Designing a minibinder against a Hymenobacter lipoprotein

The most distinctive residue of this site was a phenylalanine on a loop of the target, a Hymenobacter lipoprotein. In the starting design, an 85-residue minibinder, two strands and a helix met at its ring. All structures and outcomes here were computed, so they are predictions of binding, not measurements.

Target: MEPEPAPADTQAAFEADFSLQHQQQAFLPGMTQPELTVRLEELKYTFCPEGLMCFVGPSAWPELNVTDAQGRTQRVVFTPFNAQRVPSTAWLDTTSVRANNRRYVFTYQRWQIVKPLGRGVYPGKSDFTLWFRINRIGK

Starting binder: GHYLIVWIQLKKSQLKDFFKIYLDFSTDMNELMKNGGSKKEKKKVADDFFKRLKEKKIKFVKGKRPKEPPKNDDDFDYGPVVIPQ

A model of the two together, with the target as the first chain:
């Protein structure tokens, strides 16, 4: 069985919602001379298939690789410890990132499993889509 | 098909350690179950989970729910974790 190919690169706008799948890369504001390149490098998650009893509710914990305009990379880790208690319309975590001689606020908004899973079916990392927003802030 | 039920007995001070250990376990086990992992592979993931709990002195009881919760100095969560076998 062949491994699944990585999701195609995409582009996103600053100050607008965008999504990433595991190993997917987005260029902001576009693929030509991007200001930031953002990849969902690592995804840890909890999930309880329907029909099972679980102590810990579902959650998704992303780590991003962020590359600036000079090619310098840094890891951005989200720790949405209280994500299960946050309403679906709220954000899950935020963090500040300094790159390109400026500051950005990264917002991890939500996660979803787009394709319905059958009863007792376990998801893998490739089943998740995570939503983010990046706001540019003054120096 | 078969599941082992494990009851985790936490002190408030252990929540961060437990969630990190459980997050790794959940990710690894879910990936195995998705990809049809062998009984040996599932046992290895479960054994690592138990080993890490023991290293952090996090108490757990396999099988039946304890009739009385353990006594702790801190507030704690008490609940089941389901381990596929």
């Amino acid at each position: 069985m062949e491994p699944e190919p990585a999701p195609a690169d995409t582009q996103a706008a600053f100050e607008a919602d965008f999504s990433l799948q595991h190993q997917q890369q987005a260029f902001l504001p576009g693929m030509t001379q991007p200001e930031l390149t953002v990849r969902l490098e690592e995804l840890k998650y909890t999930f309880c298939p329907e029909g099972l009893m679980c102590f810990v509710g579902p959650s998704a914990w992303p780590e991003l690789n962020v590359t600036d305009a000079q090619g310098r990379t840094q890891r951005v880790v989200f720790t949405p410890f209280n994500a299960q208690r946050v309403p679906s319309t709220a954000w899950l975590d935020t963090t500040s990132v300094r790159a390109n001689n400026r500051r950005y606020v990264f917002t991890y908004q939500r996660w979803q499993i787009v394709k319905p899973l059958g009863r007792g079916v376990y998801p893998g990392k490739s089943d998740f889509t995570l939503w983010f927003r990046i706001n540019r802030i003054g120096k | 098909g078969h599941y082992l039920i494990v009851w985790i007995q936490l002190k408030k001070s252990q929540l961060k350690d437990f969630f990190k250990i459980y997050l790794d376990f959940s990710t690894d086990m879910n990936e195995l179950m998705k990809n049809g992992g062998s009984k040996k592979e599932k046992k290895k993931v479960a054994d690592d989970f138990f080993k890490r709990l023991k290293e952090k002195k996090i108490k757990f009881v396999k099988g039946k729910r304890p009739k009385e919760p353990p006594k702790n100095d801190d507030d704690f969560d008490y609940g089941p974790v389901v381990i596929p076998q």

That phenylalanine was the target's F55. The binder's first helix also ran along the target's K44, Y45 and T46 toward Y122 and D127. Every swap below was made in the binder, on the running best.

The S26→Y variant's predicted grip was looser than before. The helix serine had hydrogen-bonded to the target's Y45 backbone and packed against T46. With tyrosine there was no reliable pose, perhaps because the ring needed too much room.

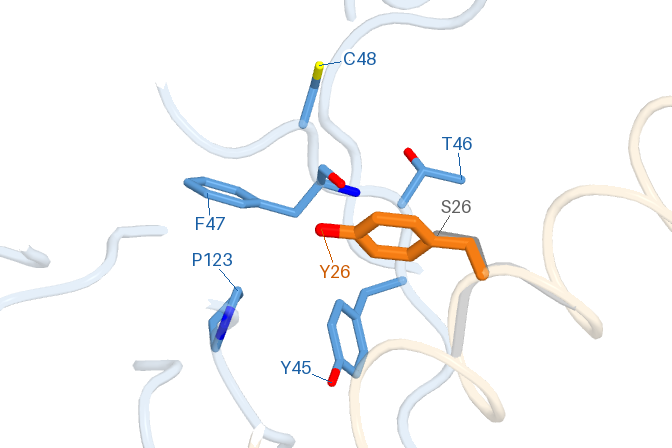
S26→Y on the earlier pose near the target's Y45, T46 and F47, with the old side chain gray, the new one orange and target residues blue. These views use one predicted model apiece and draw its polar contacts as dashes; the text goes by what most predictions agree on, which may be fewer bonds.

The Y78→V variant's predicted affinity was roughly maintained. On the binder's third strand, tyrosine had only grazed the target's F55. Valine packed against it, but without a clear benefit, so the starting design stayed.

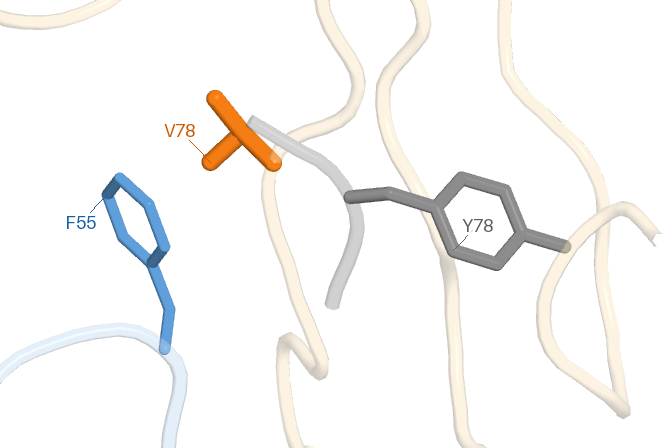
Y78→V beside the target's F55.

With F18→K and L23→H introduced, the model showed much looser binding. In the helix, F18 had rested on the target's F55, and L23 on K44, Y45 and W61. No dependable pose remained. Both swaps put polar groups into greasy contacts, so either could have been responsible.

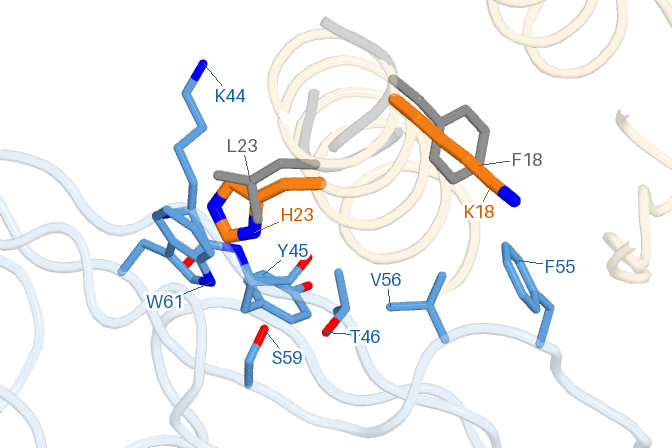
F18→K and L23→H on the earlier pose, near the target's K44, Y45, F55 and W61.

Y78→F with P80→I likely left complex formation about unaffected. Phenylalanine packed on the target's F55, while isoleucine lost the backbone hydrogen bond that the binder's P80 had made to it. The effects may have cancelled, or both been small. Neither swap was kept.

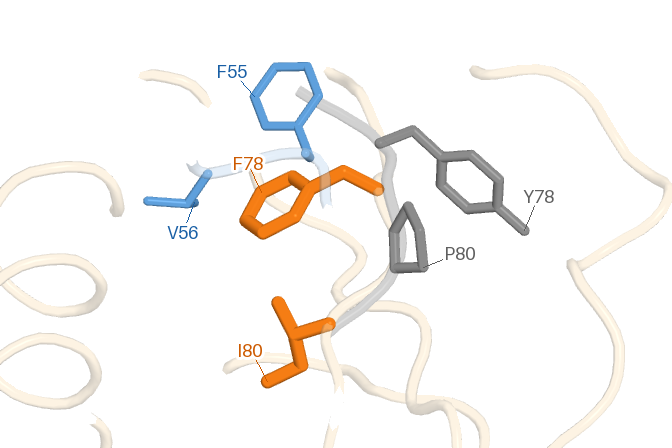
Y78→F and P80→I by the target's F55 and V56, with the old binder laid onto the new pose.

Given L23→D and S26→N, the variant was expected to fall far short of the running best, and it could not be placed with confidence. Aspartate brought charge to leucine's spot against the target's W61, and asparagine added bulk beside the Y45 backbone. Both were plausible culprits.

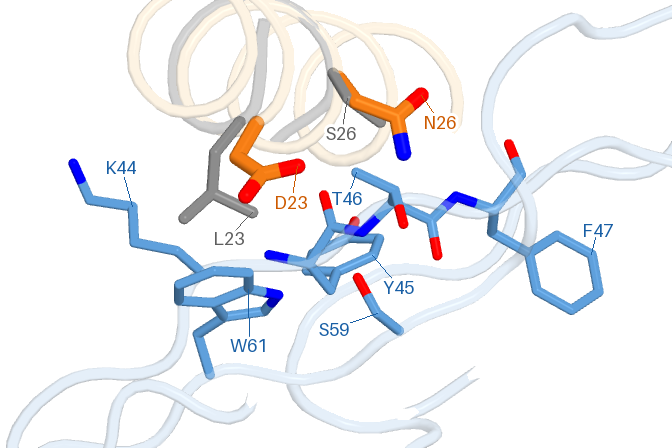
L23→D and S26→N on the earlier pose, near the target's Y45, T46 and W61.

As I read the prediction, L23→M with T27→N was a large loss for binding. T27 had packed on the target's K44 and Y45 and hydrogen-bonded to the Y45 backbone. The variant had no settled pose. Methionine kept position 23 hydrophobic, so either shape mattered there or losing threonine did the damage.

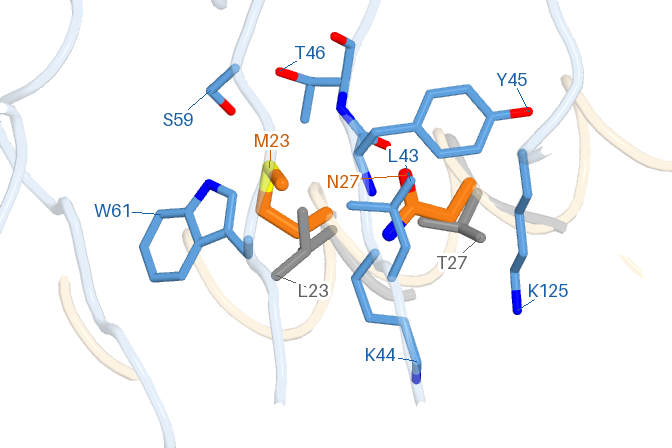
L23→M and T27→N on the earlier pose, near the target's K44, Y45 and W61.

With Y22→I and K34→M, the modelled grip was looser, and the pose uncertain. Y22 had covered the target's T46 and V56. Further along the helix, K34 had packed on Y122 and G124 and formed a salt bridge with D127. A ring and a charge went together, so their costs could not be separated.

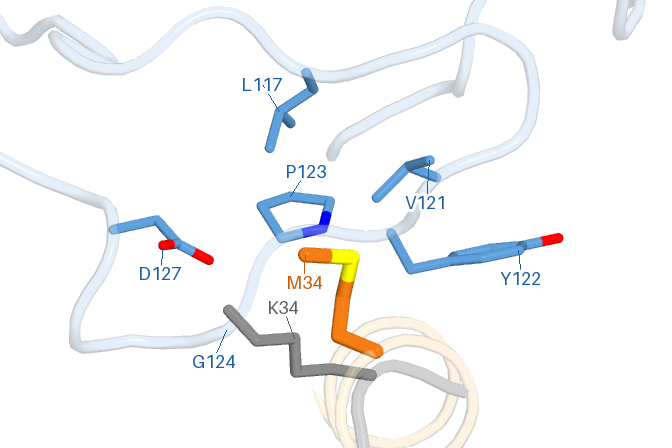
K34→M on the earlier pose, near the target's Y122, G124 and D127.

The L10→N variant's computed affinity decreased, and no trustworthy pose emerged. From the binder's first strand, leucine had leaned on the target's F55. A polar amide was probably a poor partner for that ring.

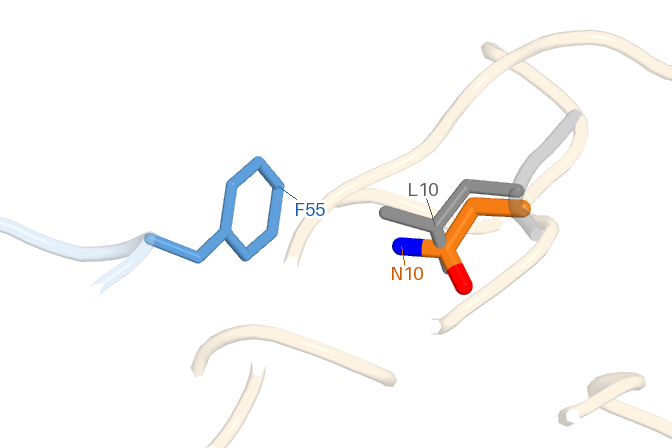
L10→N on the earlier pose, beside the target's F55.

Introducing S26→D gave much looser predicted binding and no convincing pose. Serine's small hydroxyl can donate or accept a hydrogen bond at the target's backbone, whereas aspartate is larger, charged and normally only accepts. Taken with the tyrosine result, this suggested a tight space suited to serine.

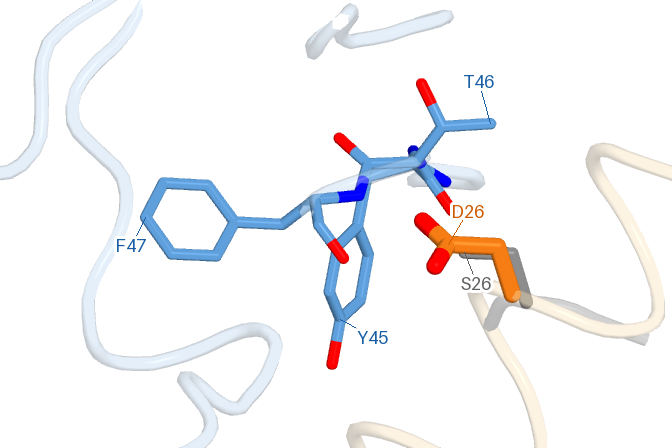
S26→D on the earlier pose, near the target's Y45, T46 and F47.

K20→E with R65→K likely favored complex formation, by a large margin. Neither the helix position, 20, nor the loop position, 65, touched the target steadily before or after. Elsewhere, the binder's F19 traded the target's V56 for T46 and P80, and the binder's own P80 gained packing on F55. The effect may have been indirect, but the contacts did not settle its cause. Both swaps entered the running best.

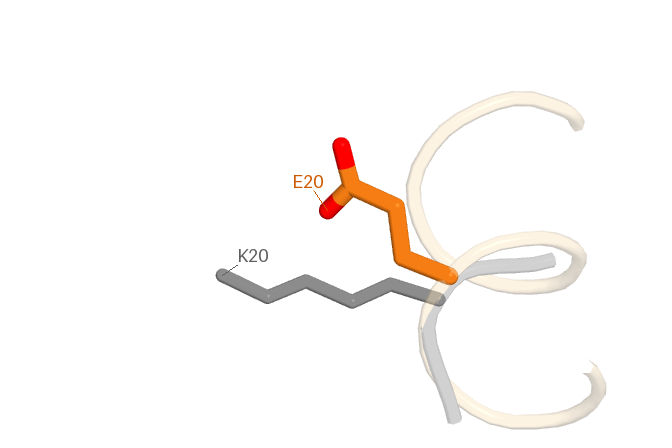
K20→E, with no target residue close enough to draw.

Given Y22→K, the variant was expected to bind far more weakly than the new running best, and its placement was unreliable. A flexible, charged lysine probably could not replace the broad ring lying over the target's T46 and V56.

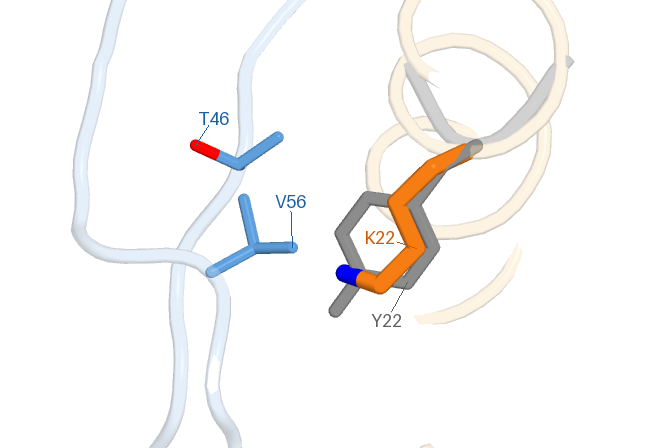
Y22→K on the earlier pose, near the target's T46 and V56.

To my eye, F19→A with P80→A was a large predicted loss, with no clear pose left. F19 had nestled among the target's T46, W61, P80 and F81, while the binder's P80 had packed on M53 and F55. Two alanines presumably left too little surface for that packing, though neither was tested alone.

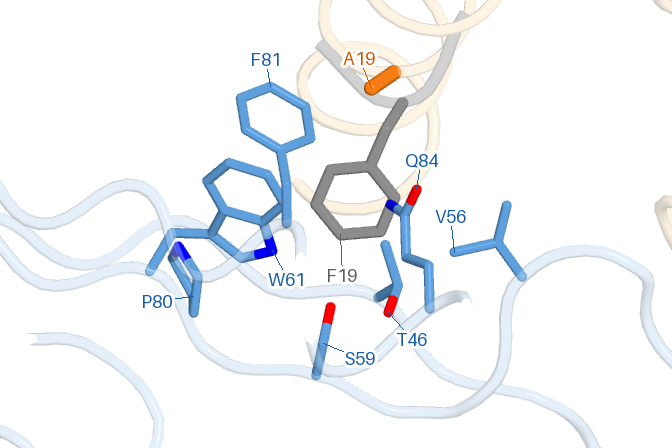
F19→A among the target's T46, W61, P80 and F81.

The V82→P variant's predicted grip was tighter than before. On the third strand, valine had touched the target's M53 and C54, and proline touched L52 and C54 instead. The binder's D77 gained packing on F55, and F19 shifted from T46 back to V56, while N30 lost the target's Y122 and K34 lost P123. Proline's rigid ring may have held the strand in a shape that suited the loop. This became the running best.

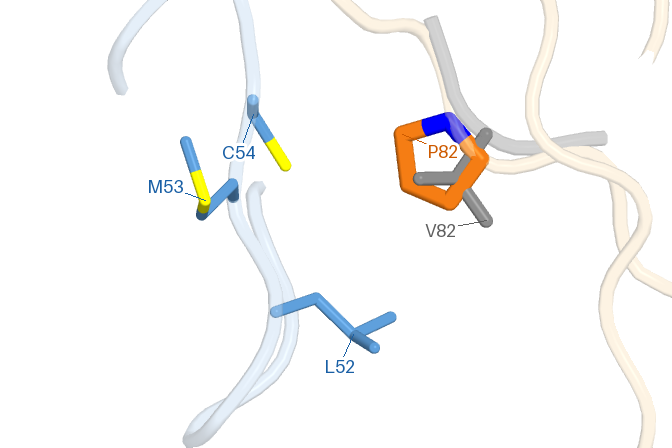
V82→P against the target's L52, M53 and C54.

With I8→S and D24→E, predicted affinity decreased sharply, and the pose became doubtful. I8, on the first strand, had packed on the target's F55, and D24 had formed a salt bridge with K44. Serine removed hydrophobic bulk, while glutamate kept the charge but lengthened its reach. Either might have hurt.

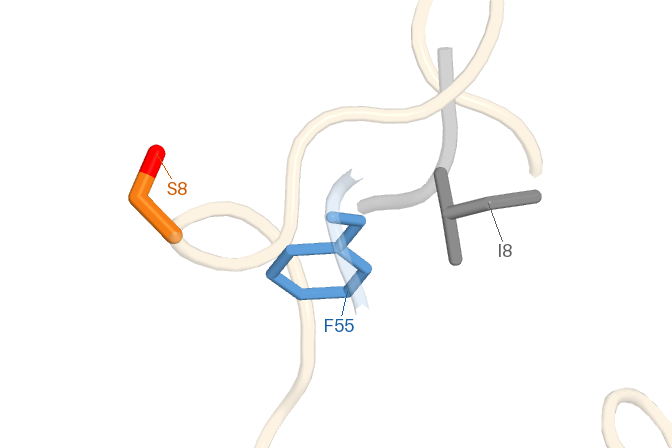
I8→S on the earlier pose, beside the target's F55.

When Y22→F and S26→I were introduced, modelled binding was much looser, with no firm pose. Phenylalanine kept the ring that had covered the target's T46 and V56. Isoleucine put a branched, nonpolar group where serine had by then bonded to the backbone of both Y45 and F47. Earlier results made me suspect position 26, but the lost tyrosine hydroxyl could also have mattered.

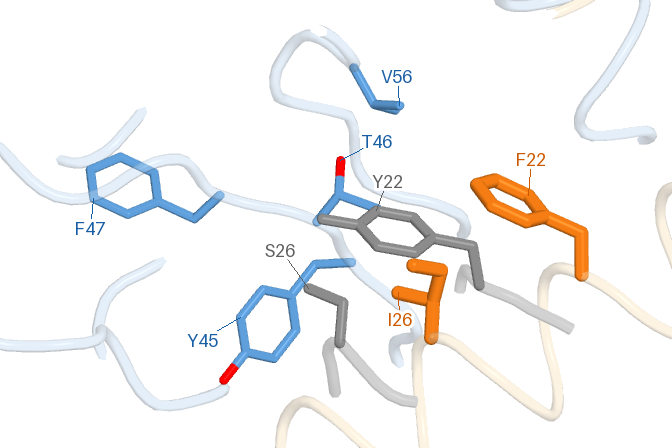
Y22→F and S26→I near the target's Y45, T46, F47 and V56.

F18→M with D24→S likely disfavored complex formation, and heavily. Methionine lost steady contact with the target's F55, and serine only brushed K44 where the salt bridge had been. The binder's Y78 picked up F55, but I8 lost it, and K16 and F19 lost the target's F81 and P80, respectively. Both swaps removed contacts, so neither could take sole blame.

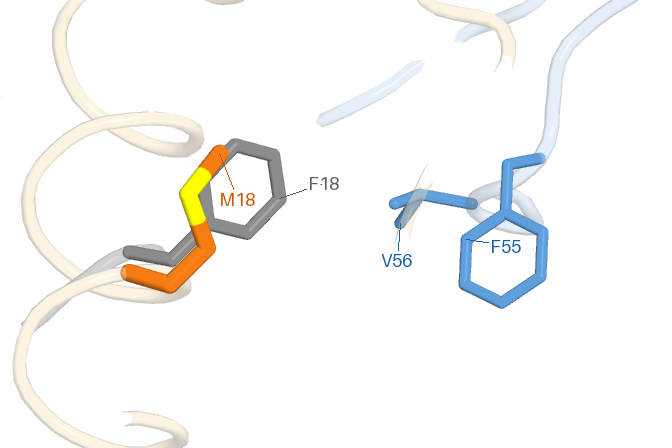
F18→M near the target's F55 and V56.

The best design overall carried K20→E, R65→K and V82→P. It was predicted to bind far better than the start, with a confidently modelled interface.

Final binder: GHYLIVWIQLKKSQLKDFFEIYLDFSTDMNELMKNGGSKKEKKKVADDFFKRLKEKKIKFVKGKKPKEPPKNDDDFDYGPVPIPQ

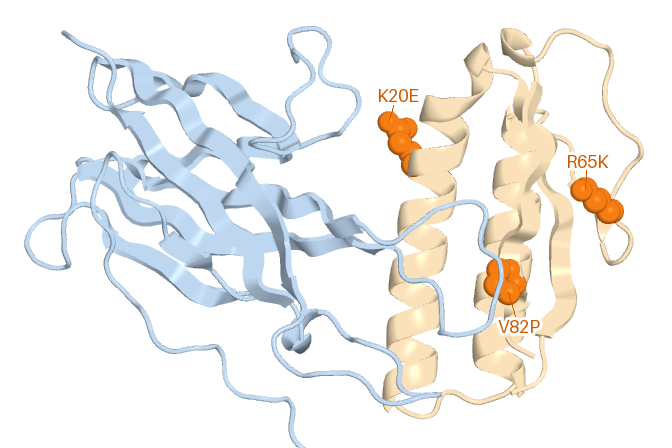
The final complex, with the target pale blue, the binder pale orange and the changed side chains as orange spheres.

The predictions favored a hydrophobic surround for the target's F55, built from the binder's I8, L10, F18 and P80, with proline at 82 against L52 and C54. Along the helix, they favored an aromatic F19 against the target's W61 and F81, Y22 over T46 and V56, and a small S26 bonding to the backbone at Y45 and F47. L23, T27 and the salt bridges from D24 to the target's K44 and from K34 to D127 also looked worth keeping, although, like several others, they were only changed in pairs. Position 78 tolerated other hydrophobic residues, and the largest predicted gain came from two swaps outside the direct contacts. The things to avoid were bulk or charge at 26, lysine at 22, and polar or undersized side chains in the hydrophobic contacts.